The target was an SCP2 domain-containing protein.

Target sequence: MASRHTEGNMDQDTIALQQWIQAQTGIKRNAPGLAGIAGRLLLQVNGMQVAVMQIDDGFLELTNDSSDADAVSNFLDVVSIVDFLTGTLNPAVAMLQGKMDANGDLYFTVKTLFGLQVGQPFDPVEFMRENGDA

Starting nanobody, numbered sequentially along the chain: QVQLVESGGGLVQAGDSLRLSCAASGLTGSIFLMGWFRQAPGREREFVASIFFSFGLTYGTDSVKGRFAISRDNAKNTMYLQMNSLKPEDTAVYYCAATVTYSDGTKKNYWGQGTQVTVSS

Folding the sequences together gives this model.
């Protein structure tokens, strides 16, 4: 049997994430762990672009633009990217477990991935649509 | 082909120290990240600590914070885990893991065979 954890309502989870990210376009978030960092992080799930994160000195915005990026983070599945964004999955653990791959400028990659773990820019409740009535 | 070989495990008393090593060989790429995981009987494999080889940046799980220290020697492609103040709860097989980066930009993950650490009370 394939993994139950990753096989929950996968299509519905993927659609919900895509819709949620679409709605985040243009919204600036406070990301205190990213002070002094500027650049673009391309986020992918299984090789498909989900968002570009524009980082500017302690603030971030998610966009859907195709664009040049300083680094790329590719996640195995929706669960992995949500767990990463919400701070429940450490990026070093994710990479060692094969849940995430990161490429691009090394300094920017490391500072960004670990900086996102500070201050919880994405609250877990933003992704908890299923728990109310599922 | 890449091999990760753990060493330094054994049977010790509570309060003792051990130093684990993990040596990587057969590399045609460079080590990006290495880490230690452990698995006790009847439990899931859990993360212990990790280190980025270029920066030396480390991260360790809360249960070992202050007792375990991870380090590396870039020249030897070797990672270490210094385990102090060992407790029976630290009894597990300890696994080395590594992410290796290749010149074409790809990364691959590797696992060692594990080394047993047994801490008696």
């Amino acid at each position: 049997m394939a993994s139950r954890h990753t096989e929950g309502n996968m299509d519905q989870d993927t659609i919900a994430l895509q819709q949620w990210i679409q709605a985040q376009t243009g919204i600036k978030r406070n990301a205190p762990g990213l002070a002094g960092i500027a650049g673009r992080l391309l986020l992918q799930v299984n090789g498909m672009q989900v968002a570009v994160m524009q980082i500017d000195d302690g603030f971030l915005e998610l966009t859907n633009d195709s664009s040049d990026a300083d680094a790329v983070s590719n996640f195995l599945d929706v669960v992995s990217i949500v767990d990463f964004l919400t701070g429940t999955l450490n990026p070093a653990v994710a990479m060692l477990q094969g849940k995430m791959d990161a490429n691009g400028d090394l300094y920017f990659t490391v500072k960004t991935l670990f900086g996102l773990q500070v201050g919880q820019p994405f609250d877990p409740v933003e992704f908890m649509r299923e728990n109310g009535d599922a | 082909q890449v091999q990760l070989v753990e060493s330094g495990g054994g049977l010790v008393q509570a309060g003792d120290s051990l130093r684990l090593s993990c040596a990587a060989s057969g590399l045609t790429g460079s080590i990006f990240l290495m880490g230690w995981f452990r698995q006790a009987p009847g439990r899931e494999r859990e993360f212990v600590a990790s280190i980025f080889f270029s920066f030396g940046l480390t991260y360790g799980t809360d249960s070992v914070k202050g007792r375990f220290a991870i380090s590396r020697d870039n020249a030897k492609n070797t990672m270490y885990l210094q385990m102090n103040s060992l407790k029976p709860e630290d009894t597990a097989v300890y696994y080395c893991a590594a992410t290796v980066t290749y010149s074409d930009g790809t990364k691959k993950n590797y696992w060692g065979q594990g080394t047993q650490v047994t801490v008696s009370s």

All structures and binding outcomes are computed predictions, not measurements.

The first mutant carried L33W, and the predicted verdict was a large destabilization of binding relative to the starting design. In CDR1 of the binder, L33 had rested against the target's helical residues A92, M95 and L96. The tryptophan mutant could not be placed reliably on the target, possibly because this patch has no room for an indole ring. The starting design remained the running best.

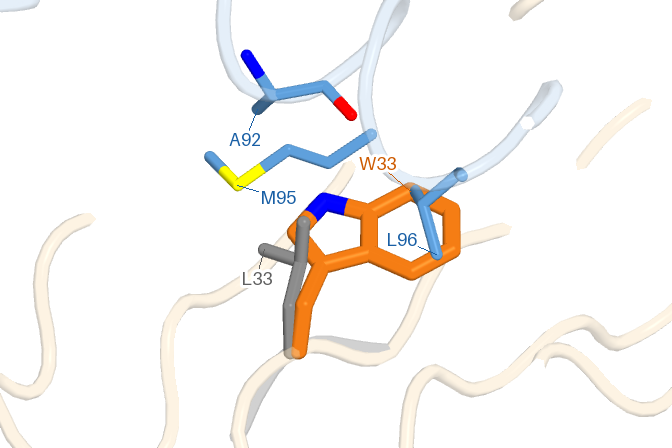
L33W is overlaid on the earlier design's pose, with the old side chain in gray, the new one in orange and target residues A92, M95 and L96 in blue. Only one of the repeated predictions is pictured each time, with dashes for its possible hydrogen bonds; only those that persist from model to model count as bonds in the text.

The F53W mutant was predicted to bind about as tightly as the running best. Neither phenylalanine nor tryptophan at this CDR2 position made a persistent contact with the target, which probably explains why ring size mattered little. The mutation was not retained.

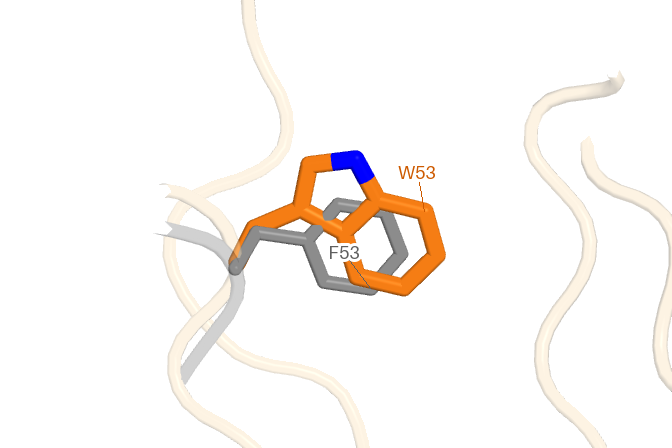
F53W is shown with no target residue near enough to be drawn.

Swapping in L33F/A98S gave a much weaker predicted binder. Binder L33 had contacted target A92, M95 and L96, while A98 in CDR3 only grazed target L96; the mutant had no dependable binding geometry. An aromatic ring at position 33 was again a plausible cause, although its effect could not be separated from that of A98S.

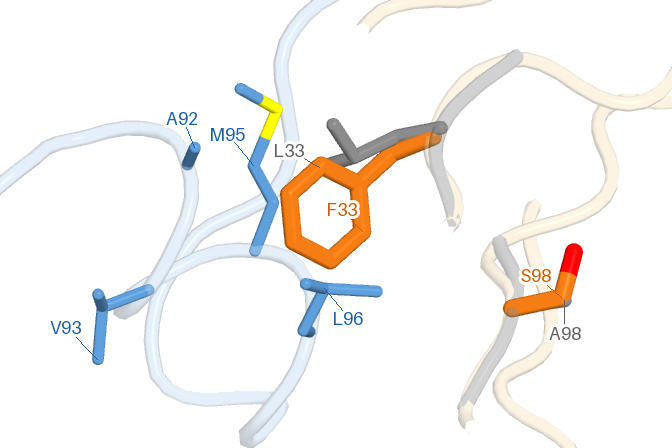
L33F/A98S is overlaid on the earlier design's pose beside target A92, V93, M95 and L96.

As for N109T, the modelled binder held the target more loosely than the running best. In CDR3, N109 had formed a hydrogen bond to the backbone of target M95, whereas threonine lay against target L96 instead. The shorter, branched side chain apparently could not reach the backbone, and its packing did not compensate.

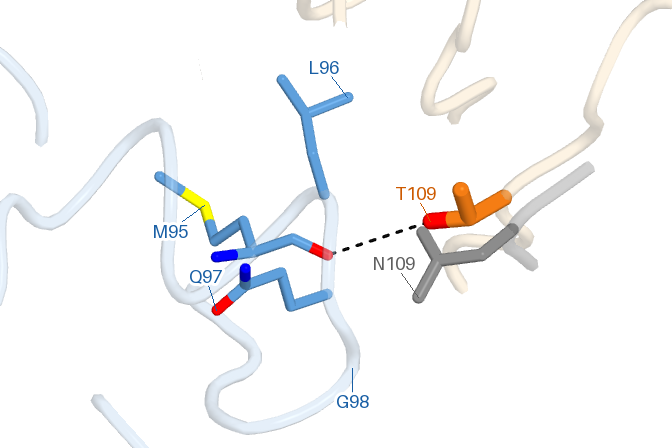
N109T is shown with target M95, L96, Q97 and G98.

With F32Y/T101E, the complex was predicted to be more stable, and this mutant became the running best. In CDR1, F32 had contacted target M95 and L106, of which Y32 kept only L106. Position 101 in CDR3 made no lasting target contact as either threonine or glutamate. These contacts did not explain the gain, and neither mutation could be credited alone.

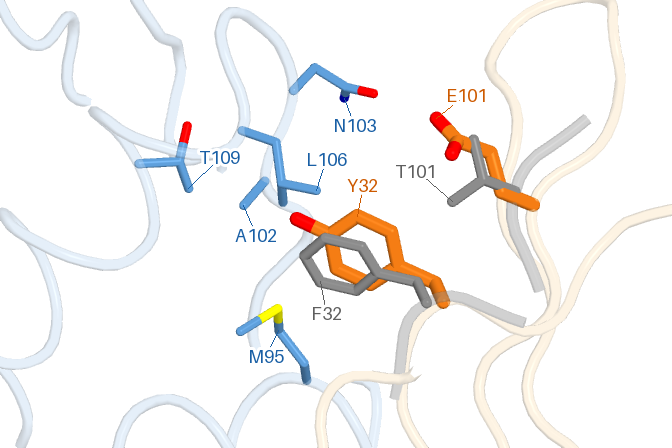
F32Y/T101E is shown with target M95, A102, N103, L106 and T109.

For A97V/T99W, the computed verdict was strongly destabilizing for binding. Both CDR3 residues had only brushed the target, A97 at L96 and T99 at M95 and L96. V97 now packed against target L96, and W99 against target M95, L96 and D101. Binder L57 also gained contact with target F114, but binder N109 lost its hydrogen bond to the M95 backbone. The added bulk may have disturbed a close fit, and the pair was discarded.

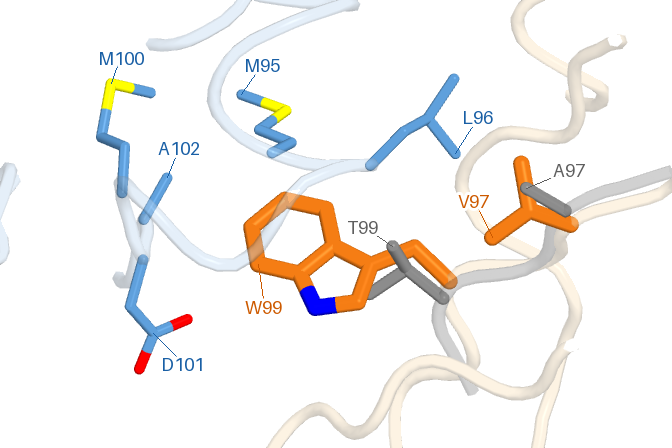
A97V/T99W is shown with target M95, L96, M100, D101 and A102.

The Y59D mutant formed a tighter predicted complex than the running best and was carried forward. In CDR2, Y59 had leaned on target N90 and F114. Aspartate preserved the F114 contact and formed a hydrogen bond to N90, a loop residue. A carboxylate is a good acceptor for an asparagine amide, so this polar pairing was the likely source of the gain.

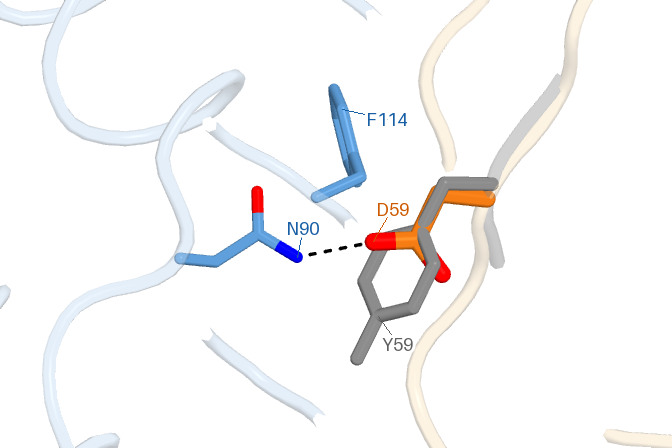
Y59D is shown with target N90 and F114.

Introducing L33W/G105L left the binder far weaker in the prediction. Binder L33 had sat against target A92, M95 and L96, and G105 in CDR3 had made marginal contact with target N103. No reliable arrangement of the mutant complex emerged. L33W alone had behaved the same way and was probably sufficient, leaving the effect of G105L unknown.

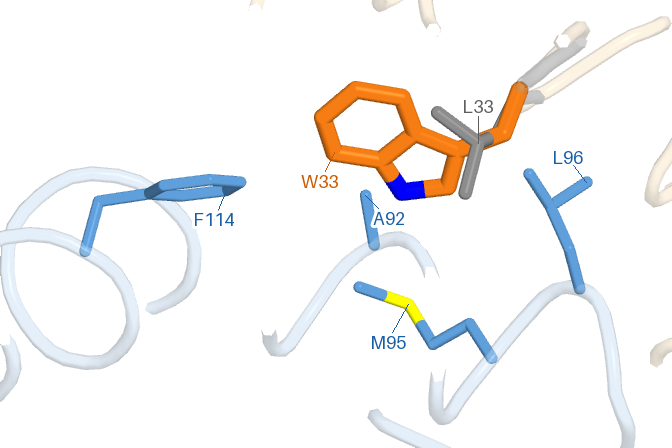
L33W is overlaid on the earlier design's pose beside target A92, M95, L96 and F114.

In the case of D59V, predicted binding was looser than for the running best. Valine maintained contact with target F114 but lacked the hydrogen bond that aspartate had made to target N90. Both tyrosine and valine had thus packed here without that bond and fared worse than aspartate, supporting the inference that the bond mattered.

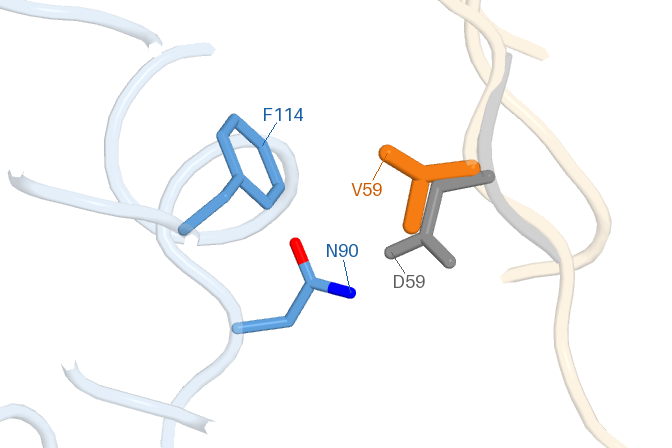
D59V is shown with target N90 and F114.

Once the binder acquired L57F, the modelled complex was more stable, and this mutant became the running best. In CDR2, L57 had scarcely reached target V110, whereas phenylalanine packed against both V110 and F114. Binder N109 also gained contact with target L96. The larger ring presumably covered the hydrophobic helical surface more fully.

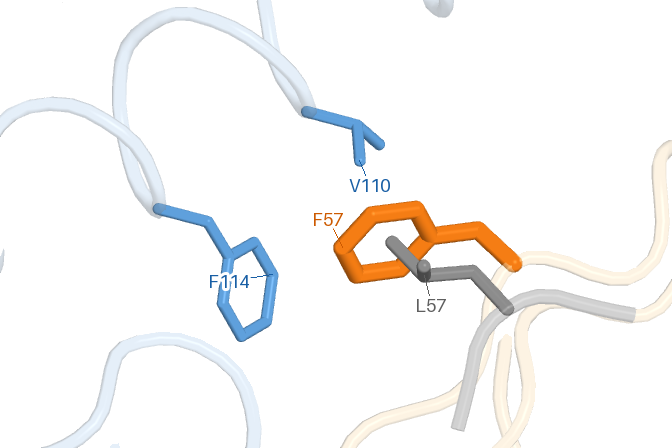
L57F is shown with target V110 and F114.

The double mutation F52L/N109Q was computed to destabilize binding. In CDR2, F52 had spanned target M95, V110 and F114, but leucine reached only V110. Binder Q109 preserved the hydrogen bond to the target M95 backbone and the L96 contact while adding G98, and binder T99 gained a hydrogen bond to the same backbone. Lost aromatic packing was therefore the likelier cause, although neither mutation was tested alone.

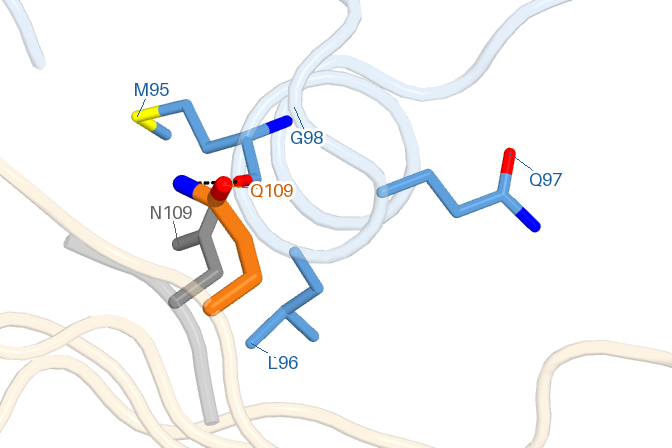
N109Q is shown with target M95, L96, Q97 and G98.

The K107R mutant was predicted to bind less tightly than the running best. In CDR3, K107 had engaged a target strand through a salt bridge with D101 and hydrogen bonds to N103 and the A102 backbone. Arginine kept the D101 and A102 interactions but lost the bond to N103. Elsewhere, binder F55 gained contact with target Y107, and binder A97 lost contact with target L96. Positive charge alone appeared insufficient, perhaps because lysine's compact ammonium group fitted the site better.

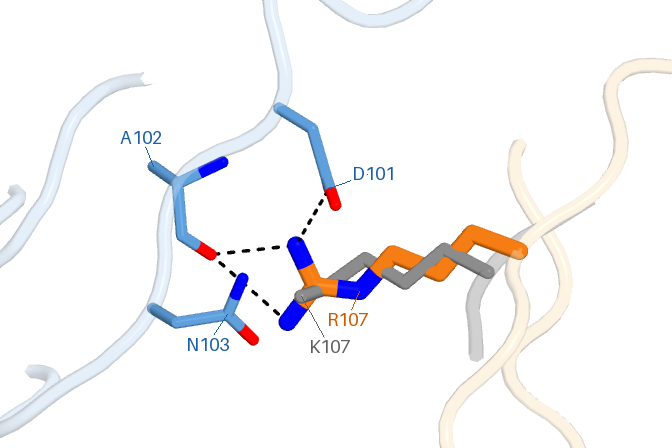
K107R is shown with target D101, A102 and N103.

Swapping in K107N produced a weaker predicted binder. Asparagine contacted target D101 and hydrogen-bonded to it and to the A102 backbone, but the salt bridge and the N103 bond were gone. Binder N109 also lost its interactions with target M95 and L96, although binder Y32 gained contact with M95. A short, neutral amide seemed unable to replace lysine's reach and charge.

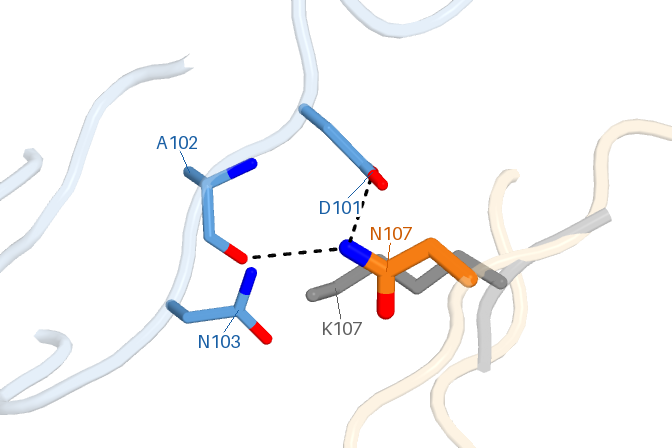
K107N is shown with target D101, A102 and N103.

With G35S, the binder was predicted to hold the target far more loosely. In CDR1, G35 had lightly touched target L96, and serine instead grazed target A92. Binder L33 lost its packing against target M95 and L96, and framework residue F37 lost target Q97. New contacts from binder Y32 and K107 to target M95, and from binder F47 to target N90, did not compensate. Even a small side chain here may have shifted how the target helix was seated.

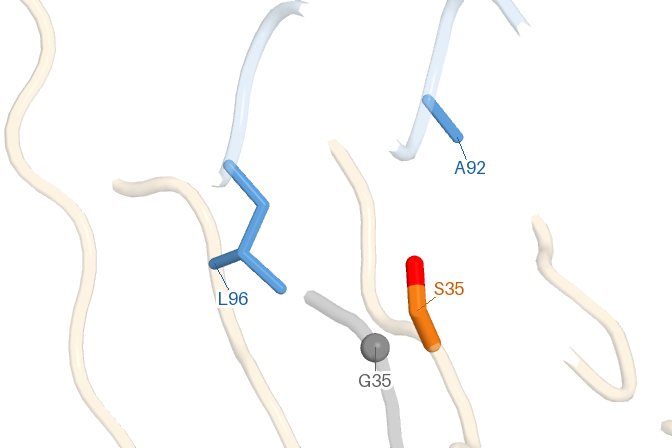
G35S is shown with target A92 and L96.

When the binder took on K107Y, the complex was expected to be less stable. Tyrosine lay against target D101 and A102 and kept the A102 backbone hydrogen bond, but lacked lysine's salt bridge and N103 bond. Binder N109 again lost its interactions with target M95 and L96, while binder Y32 gained packing against M95 and binder T99 bonded to its backbone. Aromatic packing appeared to be a poor substitute for lysine's polar network.

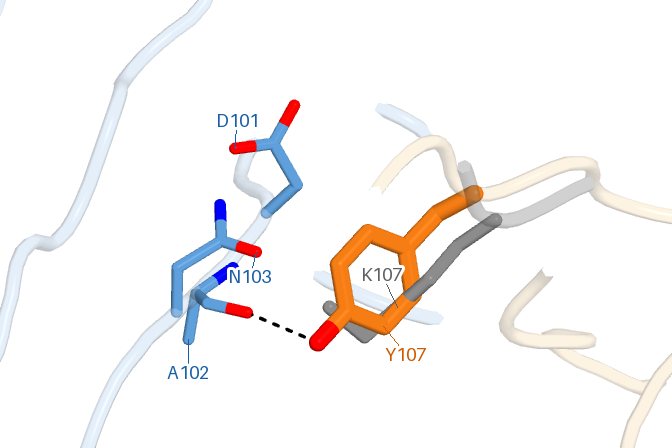
K107Y is shown with target D101, A102 and N103.

The best design overall carried F32Y/L57F/Y59D/T101E. It was predicted to bind far better than the starting nanobody, with a confidently modelled interface.

Final sequence: QVQLVESGGGLVQAGDSLRLSCAASGLTGSIYLMGWFRQAPGREREFVASIFFSFGFTDGTDSVKGRFAISRDNAKNTMYLQMNSLKPEDTAVYYCAATVEYSDGTKKNYWGQGTQVTVSS

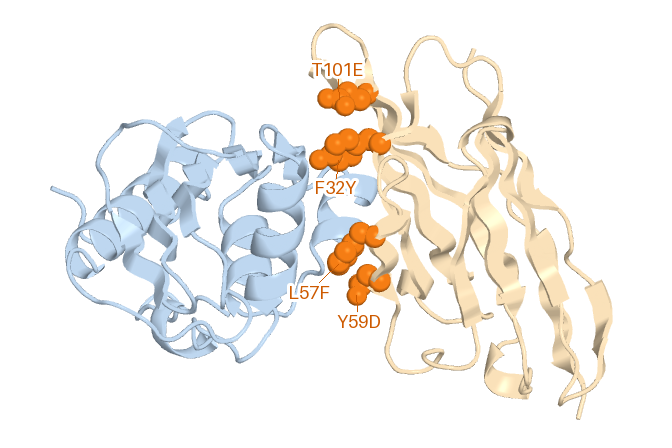
The whole final complex is shown with the target in pale blue, the binder in pale orange and the side chains that differ from the start as orange spheres.

Overall, the predictions favored closely fitted hydrophobic side chains over the target's helices. Binder L33, F37, F47 and A97 covered the patch formed by target A92, V93, M95, L96 and Q97. The binder's aromatic Y32, F52, F55 and F57 covered target L106, V110 and F114, with phenylalanine preferred to leucine at position 57 and probably at 52. Y32 and E101 were supported only as a pair.

Around this core, the predictions favored specific polar side chains on the binder: aspartate at 59 for target N90, lysine at 107 for target D101, A102 and N103, and asparagine at 109 for the target M95 backbone. They argued against replacing that lysine, even with arginine, and against giving up the hydrogen bonds at 59 and 109. The largest predicted losses accompanied added bulk facing target M95 and L96, so the changes most worth avoiding in the binder were an aromatic residue at 33, a side chain in place of G35, and the joint enlargement of A97 and T99.